The target is a contractile injection system protein of the VgrG/Pvc8 family from Pseudomonadota, shown here as a sequence that may be only one domain of it.

Target sequence: MTHQSNLSYRFEPLASQDPFEVVSFTLDEALSTPFRLVLELVSYEDNVDFAHLLDKPALFTILRGQRPMRYVHGLISAFSQGDTGNCRTRYQAVVEPKLARAGLRSNWRIFQQQS

Starting binder, a minibinder of 84 residues: SRKEKEDKILKILLMGQGRVFNTIDIDDGSLSAELVFRIPKNASPEKRKKYEAQLEEMRKVFGEPKKVVDKKDSKEYVFYYSNN

Modelled complex:
């Protein structure tokens, strides 16, 4: 008997080696609007260095079985540590588009309009 | 079926259209989801026809939406899923 979903999700801070598992998430997207990704995470690591997470890149992966189907890439704009229970510590993260924070969209639009 | 419903959740996630809230039980991997299918009020007639066809596909798989929320710029159709 299997309880496994065909869907699974992975969260990887790219400036840290801390392991996280996804408990829940909200991915809110619309055409022409920056995405907002809010995650509830757990880890056995309870000594996480926020300087390696906040304002650093992270990758969220949507998988079917073991196959990556989509990547959502952005910067961690908020990160907090919650309660520890049964050797697992809860964390919350907000991920937002890297392009919007870096202002690169404005640079690309200015370049295109000058030509 | 369970696989068919999960394939529709994945389709929404791949299309980037709406809001998906998922909760995963970390002990047994079971999944539940709230799916919000969003139709903009300013959509062209062609796009509206496409979105309404997609909404009908959702109804066939999940049944009638549990909530319909009428927002200023869009109408949102809320579906729930659990594989428990």
């Amino acid at each position: 008997m299997t309880h496994q979903s065909n869907l699974s999700y992975r969260f990887e801070p790219l400036a840290s080696q801390d392991p996280f598992e996804v408990v829940s998430f909200t991915l809110d997207e619309a055409l022409s609007t920056p995405f907002r990704l809010v995650l509830e995470l757990v880890s056995y690591e309870d000594n996480v260095d926020f300087a390696h997470l906040l304002d650093k890149p992270a990758l969220f992966t949507i998988l079917r079985g073991q196959r990556p189907m989509r990547y959502v890439h952005g910067l961690i704009s908020a990160f907090s540590q919650g309660d520890t229970g049964n050797c697992r510590t809860r964390y919350q993260a907000v991920v937002e588009p890297k392009l919007a924070r870096a202002g690169l969209r404005s640079n690309w639009r200015i370049f295109q309009q000058q030509s | 079926s369970r696989k068919e419903k999960e394939d529709k959740i994945l389709k929404i996630l791949l299309m980037g259209q709406g809001r998906v809230f998922n909760t995963i039980d970390i002990d047994d991997g079971s999944l539940s989801a709230e799916l919000v299918f969003r139709i903009p009020k300013n959509a062209s007639p062609e796009k509206r026809k496409k979105y309404e066809a997609q909404l009908e596909e959702m109804r066939k798989v999940f049944g009638e939406p549990k909530k319909v929320v009428d927002k200023k710029d869009s109408k949102e159709y809320v579906f729930y899923y659990s594989n428990n």

Every structure and every effect below is computed by a structure prediction model, and none has been confirmed by experiment.

## Positions 2 and 9

Take the starting design as the first baseline. Would R to L at position 2 together with I to V at position 9, both in the binder's helix 1, be a predicted gain or a loss for binding to the target?

A loss, by prediction. The binder's R2 only grazes the target's T2, H3 and Q4, and L2 makes no lasting contact there. At position 9, both I and V pack against the target's L7. Valine is the smaller side chain, so it may cover L7 less fully, but the two substitutions came together and their shares cannot be separated. The baseline stays as it was.

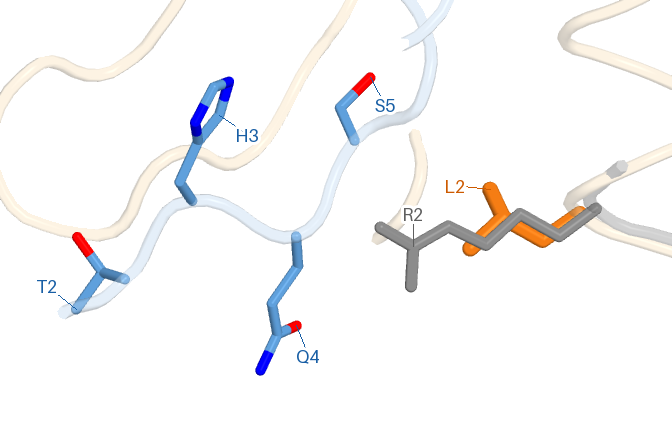
R to L at position 2, with the old side chain in gray, the new one in orange and the target's T2, H3, Q4 and S5 in blue. In every panel, a dashed line is a polar contact in that particular model; the text counts only contacts that most of the models share.

## Positions 12 and 22

Where does the variant with I to L at position 12 (helix 1) and N to Q at position 22 (strand 1) land relative to the baseline in predicted binding?

Above it. Position 12 has no steady contact with the target before or after. Position 22 keeps everything it had: a hydrogen bond to the target's Y9, packing on Y9 and F25, and backbone-to-backbone pairing with F25. Glutamine carries the same amide group as asparagine on a longer arm, which fits the unchanged contacts but does not explain the gain. L12 and Q22 are both carried forward into the new baseline.

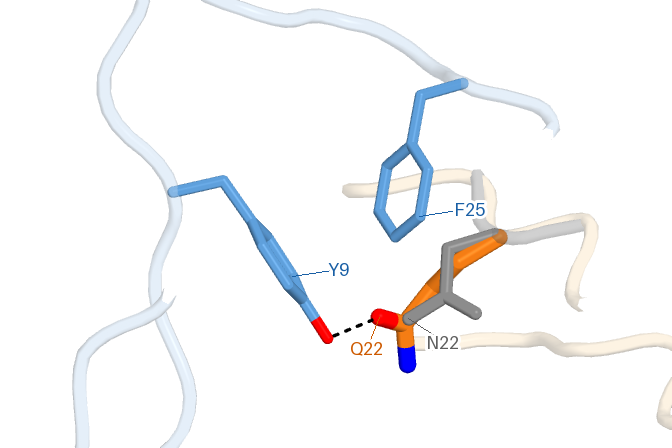
N to Q at position 22, beside the target's Y9 and F25.

## Positions 26 and 27

Is the pair I to Y at position 26 and D to R at position 27, in the loop after strand 1, a predicted upgrade over the baseline?

No, it is a predicted downgrade. In the baseline, I26 packs on the target's V23 and R88, and D27 lightly touches R88. Neither Y26 nor R27 holds any steady contact. One likely factor is charge: aspartate can attract the target's positive R88, whereas arginine would repel it. The baseline is kept.

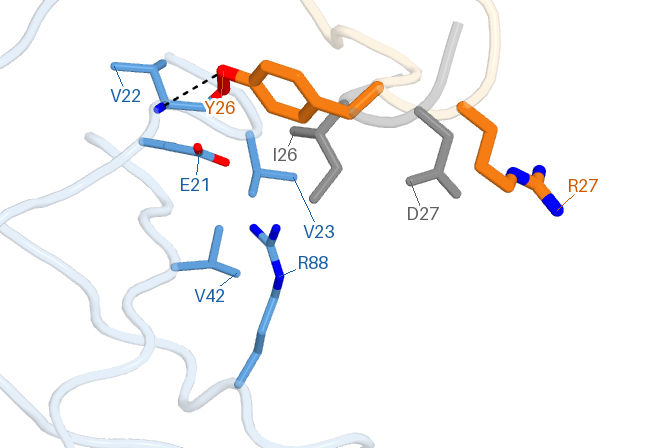
I to Y at position 26 and D to R at position 27, near the target's V23, V42 and R88.

## Positions 6 and 13

Characterise the predicted effect of E to L at position 6 and L to S at position 13, both in helix 1.

Unfavourable: binding is predicted to suffer badly. The side chain of the binder's E6 hydrogen-bonds to the target's S5 and to the backbone of the target's N6, and it packs on S5 and L7. L13 packs on the target's Y9, F25 and I62, while its backbone hydrogen-bonds to R70. The model cannot place the variant reliably, so its new contacts can't be read. Serine is small and polar, probably a poor stand-in for leucine among such greasy neighbours. The baseline is unchanged.

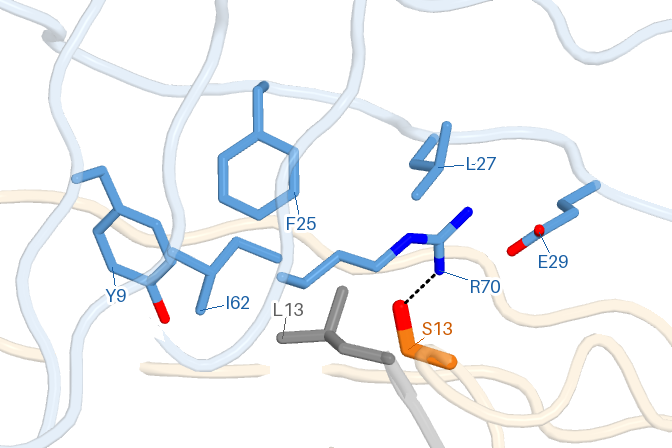
L to S at position 13, with the target's Y9, F25, I62 and R70 among the residues drawn.

## Positions 14 and 24

Tell me plainly whether L to Y at position 14 (helix 1) and I to Y at position 24 (strand 1) help or harm the binder's predicted binding.

They harm it, and by a wide margin in the prediction. L14 packs on the target's M69 and R70. I24 packs on Y9 and pairs backbone to backbone with V23. With both tyrosines in place, the model no longer gives a dependable pose. Each substitution trades a compact aliphatic side chain for a larger aromatic one, which may be too bulky for at least one of the two sites. The baseline stands.

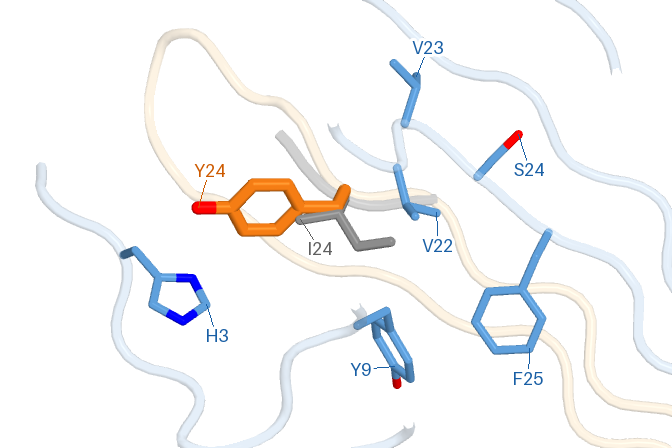
I to Y at position 24, near the target's Y9 and V23.

## Positions 2 and 24

Does the variant with R to Q at position 2 and I to P at position 24 gain or lose predicted affinity relative to the baseline?

It loses affinity, by prediction. In this baseline R2 packs on the target's H3 and Q4, and its side chain hydrogen-bonds to the backbone of Q4; Q2 keeps only the hydrogen bond. P24 packs on Y9 and V23 but loses the backbone pairing with V23. Proline has no backbone N–H to offer, which probably contributes. New contacts elsewhere, from the binder's G29 to S5 and from its N83 to H3, do not make up the difference. The baseline is retained.

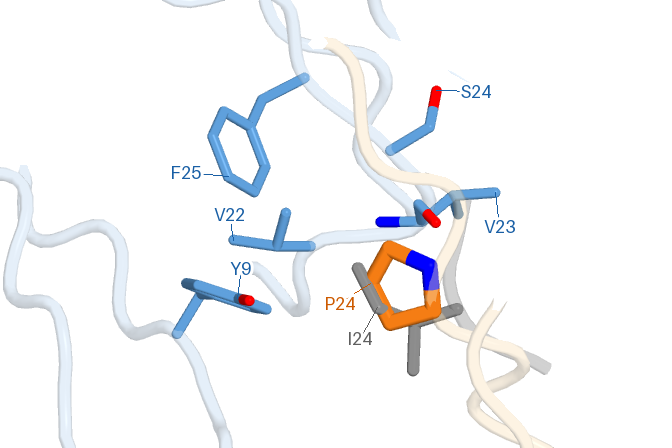
I to P at position 24, beside the target's Y9 and V23.

## Positions 10 and 14

Would L to F at both position 10 and position 14, in helix 1, be a predicted gain or a loss?

A loss, and a large one in the prediction. Yet the local contacts look the same: position 10 still packs on the target's L7 and M69, and position 14 on M69 and R70. The changes appear elsewhere, where the binder's R2 loses its hydrogen bond to the backbone of Q4 and L13 loses its packing on F25. Phenylalanine is bulkier than leucine and may shift the helix slightly, though these contacts hardly account for so large a drop. The baseline remains.

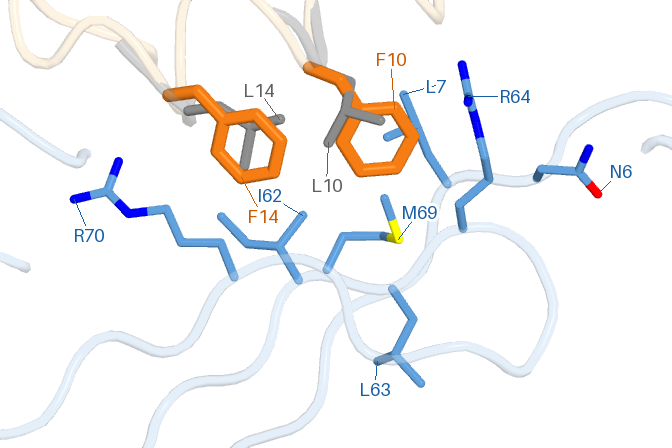
L to F at positions 10 and 14, near the target's L7, M69 and R70.

## Positions 14 and 24, with other residues

Where does the variant with L to K at position 14 and I to L at position 24 land against the baseline?

Far below it, by prediction. K14 only brushes the target's M69 and R70, where L14 packed on both. L24 keeps the backbone pairing with V23 but gives up the packing on Y9. Lysine and the target's R70 are both positively charged, so repulsion may be part of the cost, although the change at position 24 could contribute too. The baseline does not move.

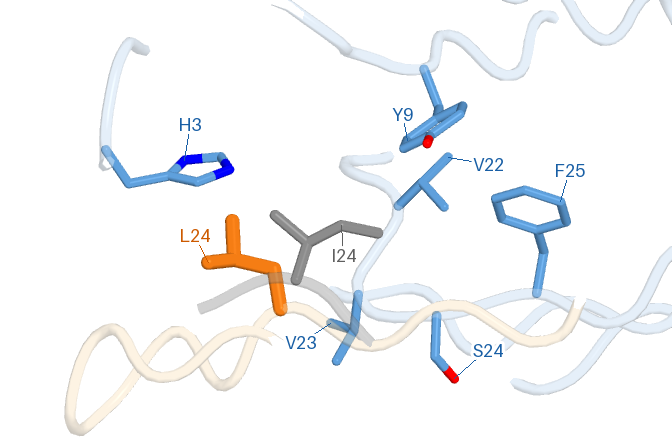
I to L at position 24, near the target's Y9 and V23.

## Positions 14 and 22

Is L to H at position 14 with Q to W at position 22 a predicted upgrade?

No, it is a severe downgrade in the prediction. The baseline's L14 packs on the target's M69 and R70, and Q22 bonds to Y9, packs on Y9 and F25, and pairs with F25 through its backbone. No trustworthy pose emerges for the variant, so what replaces these contacts is unknown. Tryptophan is much larger than glutamine and may crowd the strand, but the histidine could be equally to blame. The baseline carries on.

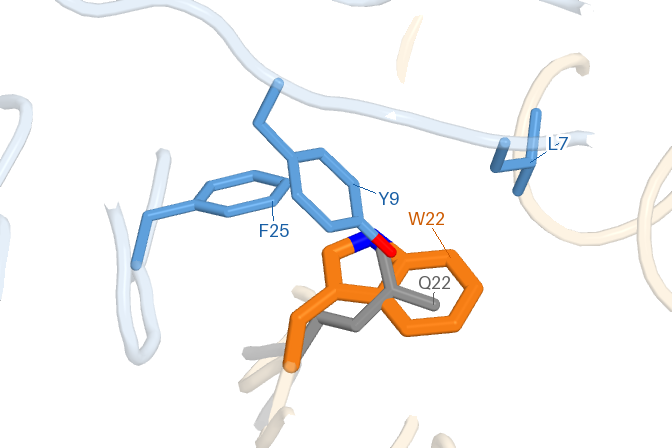
Q to W at position 22, with the target's L7, Y9 and F25.

## Positions 13 and 27

Characterise the predicted effect of L to I at position 13 and D to Q at position 27.

Unfavourable: binding is predicted to weaken. I13 keeps its packing on the target's I62 and its backbone hydrogen bond to R70, but loses Y9 and F25. Q27 loses the faint touch on R88, while the binder's F21 picks up packing on T26. Isoleucine is as greasy as leucine but branches closer to the backbone, so it may not reach the same neighbours. The baseline is kept.

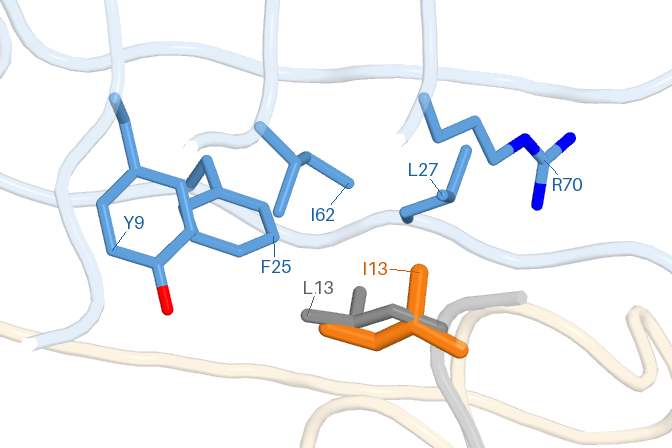
L to I at position 13, near the target's Y9, F25, I62 and R70.

## Positions 18 and 20

Do G to R at position 18 and V to R at position 20, both in strand 1, help or harm predicted binding?

They harm it, heavily, according to the model. G18 pairs backbone to backbone with the target's E29. V20 does the same with L27 and also packs on F25. The variant has no pose worth reading. Arginine at position 20 would set a long, charged side chain where a small greasy one met F25, a plausible source of trouble, though G18 changed as well. The baseline is unaltered.

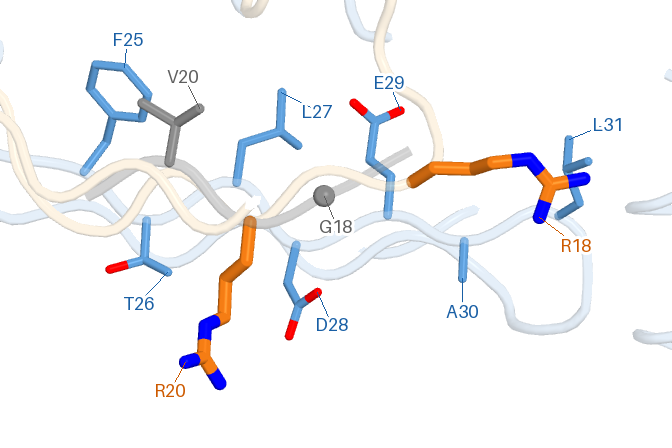
G to R at position 18 and V to R at position 20, laid onto the earlier design's pose, with the target's F25, L27 and E29 among the residues drawn.

## Positions 6 and 24

Does the variant with E to T at position 6 and I to V at position 24 lose or gain predicted affinity?

Neither: it is predicted to bind about as well as the baseline. T6 still packs on the target's L7 but drops the hydrogen bonds to S5 and to the backbone of N6. The binder's R2 also loses its bond to the backbone of Q4. V24 retains both the packing on Y9 and the pairing with V23, perhaps because valine is also a branched, greasy residue. Why the lost hydrogen bonds cost nothing overall is not clear from the contacts. The baseline stays.

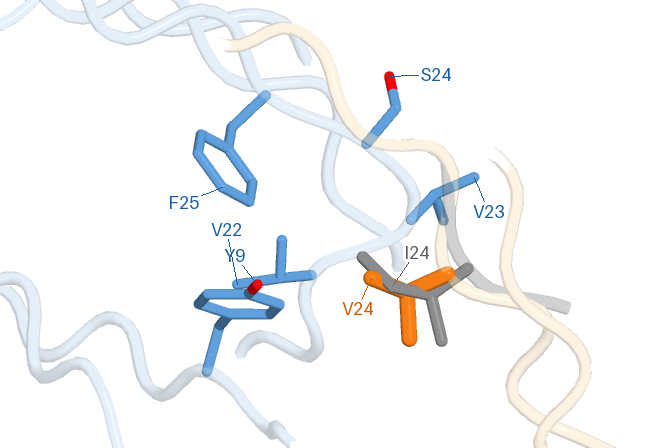
I to V at position 24, beside the target's Y9 and V23.

## Positions 13 and 21

Would L to A at position 13 and F to I at position 21 (strand 1) be a predicted gain or a loss?

A loss, again a large one by prediction. A13 keeps the backbone hydrogen bond to the target's R70 but none of the packing on Y9, F25 and I62. Alanine is probably just too short to reach them. I21 packs on T26, where F21 had only grazed S24, F25 and T26, and this does not rescue the variant. The baseline is unchanged.

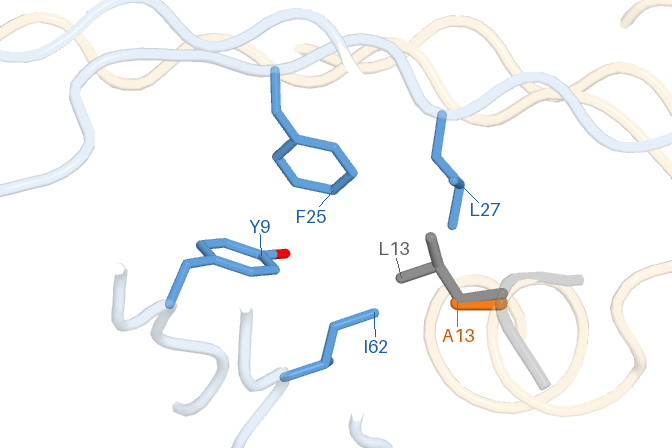
L to A at position 13, near the target's Y9, F25 and I62.

## Positions 24 and 28

Where does the variant with I to M at position 24 and D to Y at position 28 (in the loop) land in predicted binding?

On par with the baseline. M24 holds both the packing on the target's Y9 and the backbone pairing with V23; methionine is greasy and flexible, which may let it fit. Y28 loses a marginal touch on Q4, and the binder's R2 loses its hydrogen bond to the Q4 backbone. Neither loss shows in the predicted outcome. The baseline is retained.

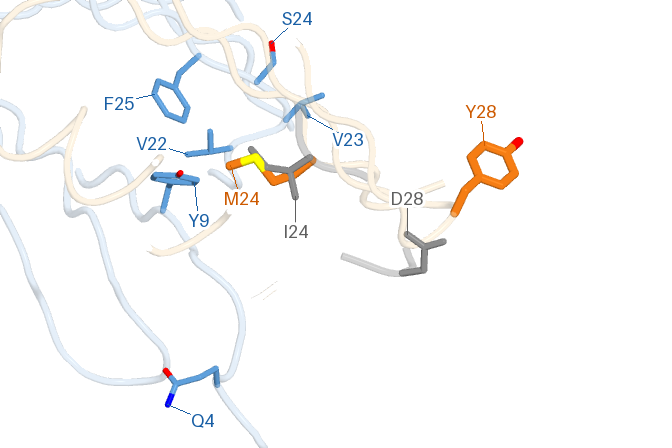
I to M at position 24 and D to Y at position 28, near the target's Q4, Y9 and V23.

## Positions 2 and 6

Is R to Q at position 2 with E to N at position 6 a predicted upgrade?

Yes, it is an upgrade in the prediction. Q2 makes no steady contact, so R2's packing on the target's H3 and Q4 and its bond to the Q4 backbone are gone. The side chain of the binder's N6 hydrogen-bonds to the backbone of S5 and packs on L7, an arrangement its short, polar amide plausibly suits. Nearby, the binder's K3 gains packing on S5 while L31 loses it. The contacts alone do not show why the total improves. Q2 and N6 both join the baseline.

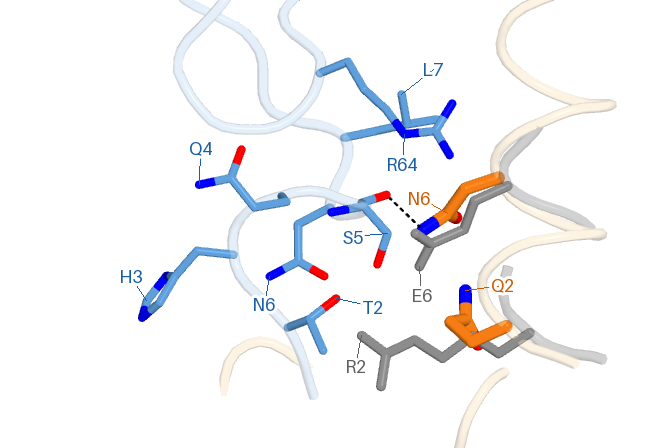
R to Q at position 2 and E to N at position 6, with the target's H3, Q4, S5 and L7 among the residues drawn.

## Positions 22 and 26

Characterise the predicted effect of Q to R at position 22 and I to D at position 26.

Unfavourable: predicted binding drops sharply. Q22 has its hydrogen bond to the target's Y9, its packing on Y9 and F25, and its backbone pairing with F25, while I26 lightly touches V23, V42 and R88. The variant yields no reliable pose. Both substitutions put a charge where a neutral side chain sat beside greasy or aromatic residues, a likely penalty that cannot be assigned to either one. The baseline holds.

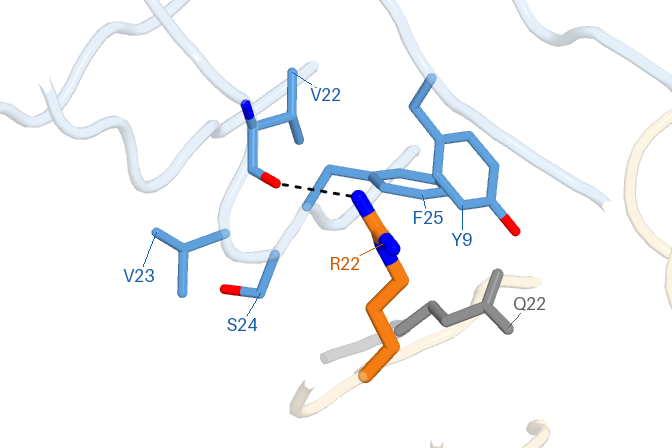
Q to R at position 22, near the target's Y9 and F25.

## Positions 21 and 37

Do F to K at position 21 (strand 1) and F to L at position 37 (strand 2) help or harm predicted binding?

They help, by prediction. F21 only skims the target's S24, F25 and T26, while K21 packs on T26. Lysine's polar end may be more at ease than phenylalanine beside the polar S24 and T26. Position 37 has no steady contact either way, and the binder's L13 and I24 both lose their packing on Y9, so the contacts tell only part of the story. K21 and L37 are carried forward together.

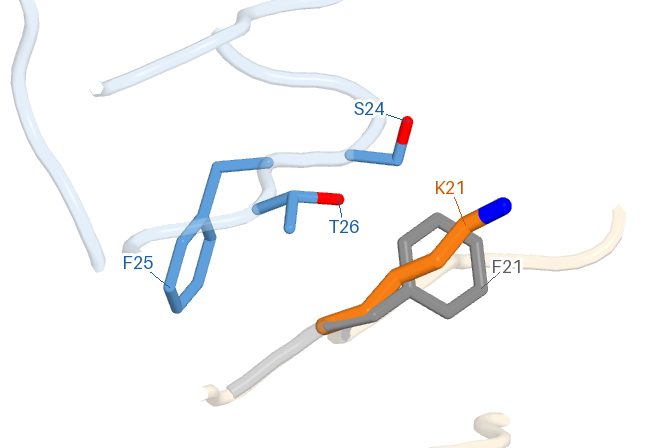
F to K at position 21, beside the target's S24, F25 and T26.

## Positions 3 and 74

Does the variant with K to E at position 3 (helix 1) and S to A at position 74 (strand 4) gain or lose predicted affinity?

Neither gain nor loss, in the model's view. K3 packs on the target's S5 with its positive charge near that of R64. E3 packs on S5 too, and its negative charge should suit R64 better, yet no overall benefit is predicted. Position 74 touches nothing steadily before or after. New packing by the binder's I24 on Y9 and I26 on R88 leaves the result level as well. The baseline is not replaced.

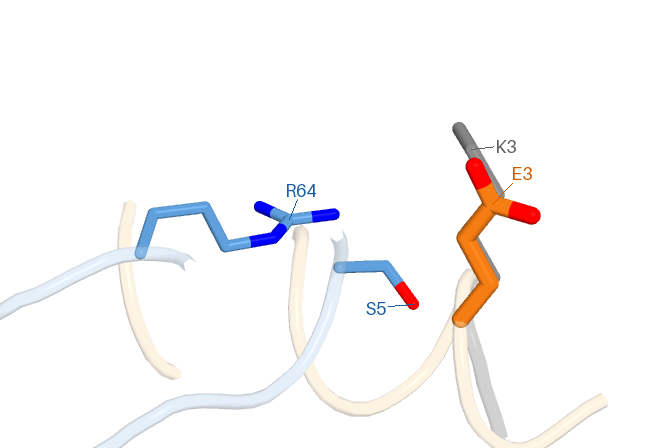
K to E at position 3, near the target's S5 and R64.

## The best design and what the target favours

The best design overall is the baseline that carries L12, Q22, Q2, N6, K21 and L37, and it is predicted to bind far better than the starting binder.

Best design: SQKEKNDKILKLLLMGQGRVKQTIDIDDGSLSAELVLRIPKNASPEKRKKYEAQLEEMRKVFGEPKKVVDKKDSKEYVFYYSNN

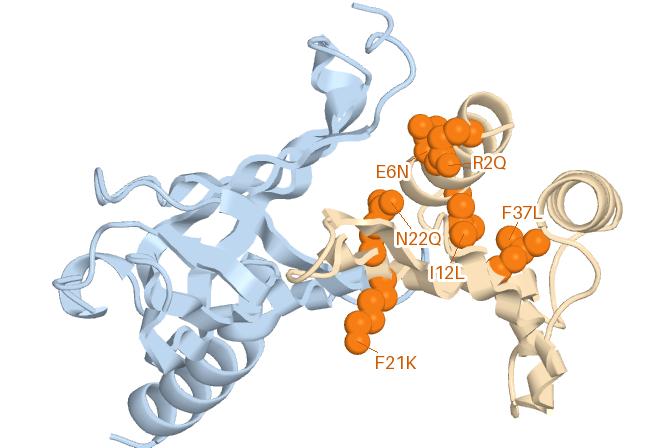
The whole final complex, with the target in pale blue, the binder in pale orange and the side chains that differ from the start as orange spheres.

The predictions favour a greasy helix face on this target. Leucine at position 13 meets F25 and I62, and leucine at position 14 meets M69 and R70. Serine, isoleucine and alanine at 13 all came with losses, as did tyrosine, phenylalanine, lysine and histidine at 14, though always alongside a second substitution.

Strand 1 of the binder should keep its backbone pairing with the target's V23, F25, L27 and E29. Position 24 tolerates isoleucine, valine or methionine; proline breaks the pairing there and is best avoided. Position 22 favours a neutral amide that can bond to Y9, while tryptophan and arginine appeared only in variants that fell far behind. Arginines at 18 and 20 together also look costly.

At the edges, polar side chains do well: asparagine at 6 beside S5, and lysine at 21 beside T26, each in a pair that improved. The loop at 26 and 27 fared poorly whenever it was changed, but never alone. The salt bridges from the binder's D7 to R64, and from R19 and R38 to D28, were not tested, so keeping them is simply the cautious choice.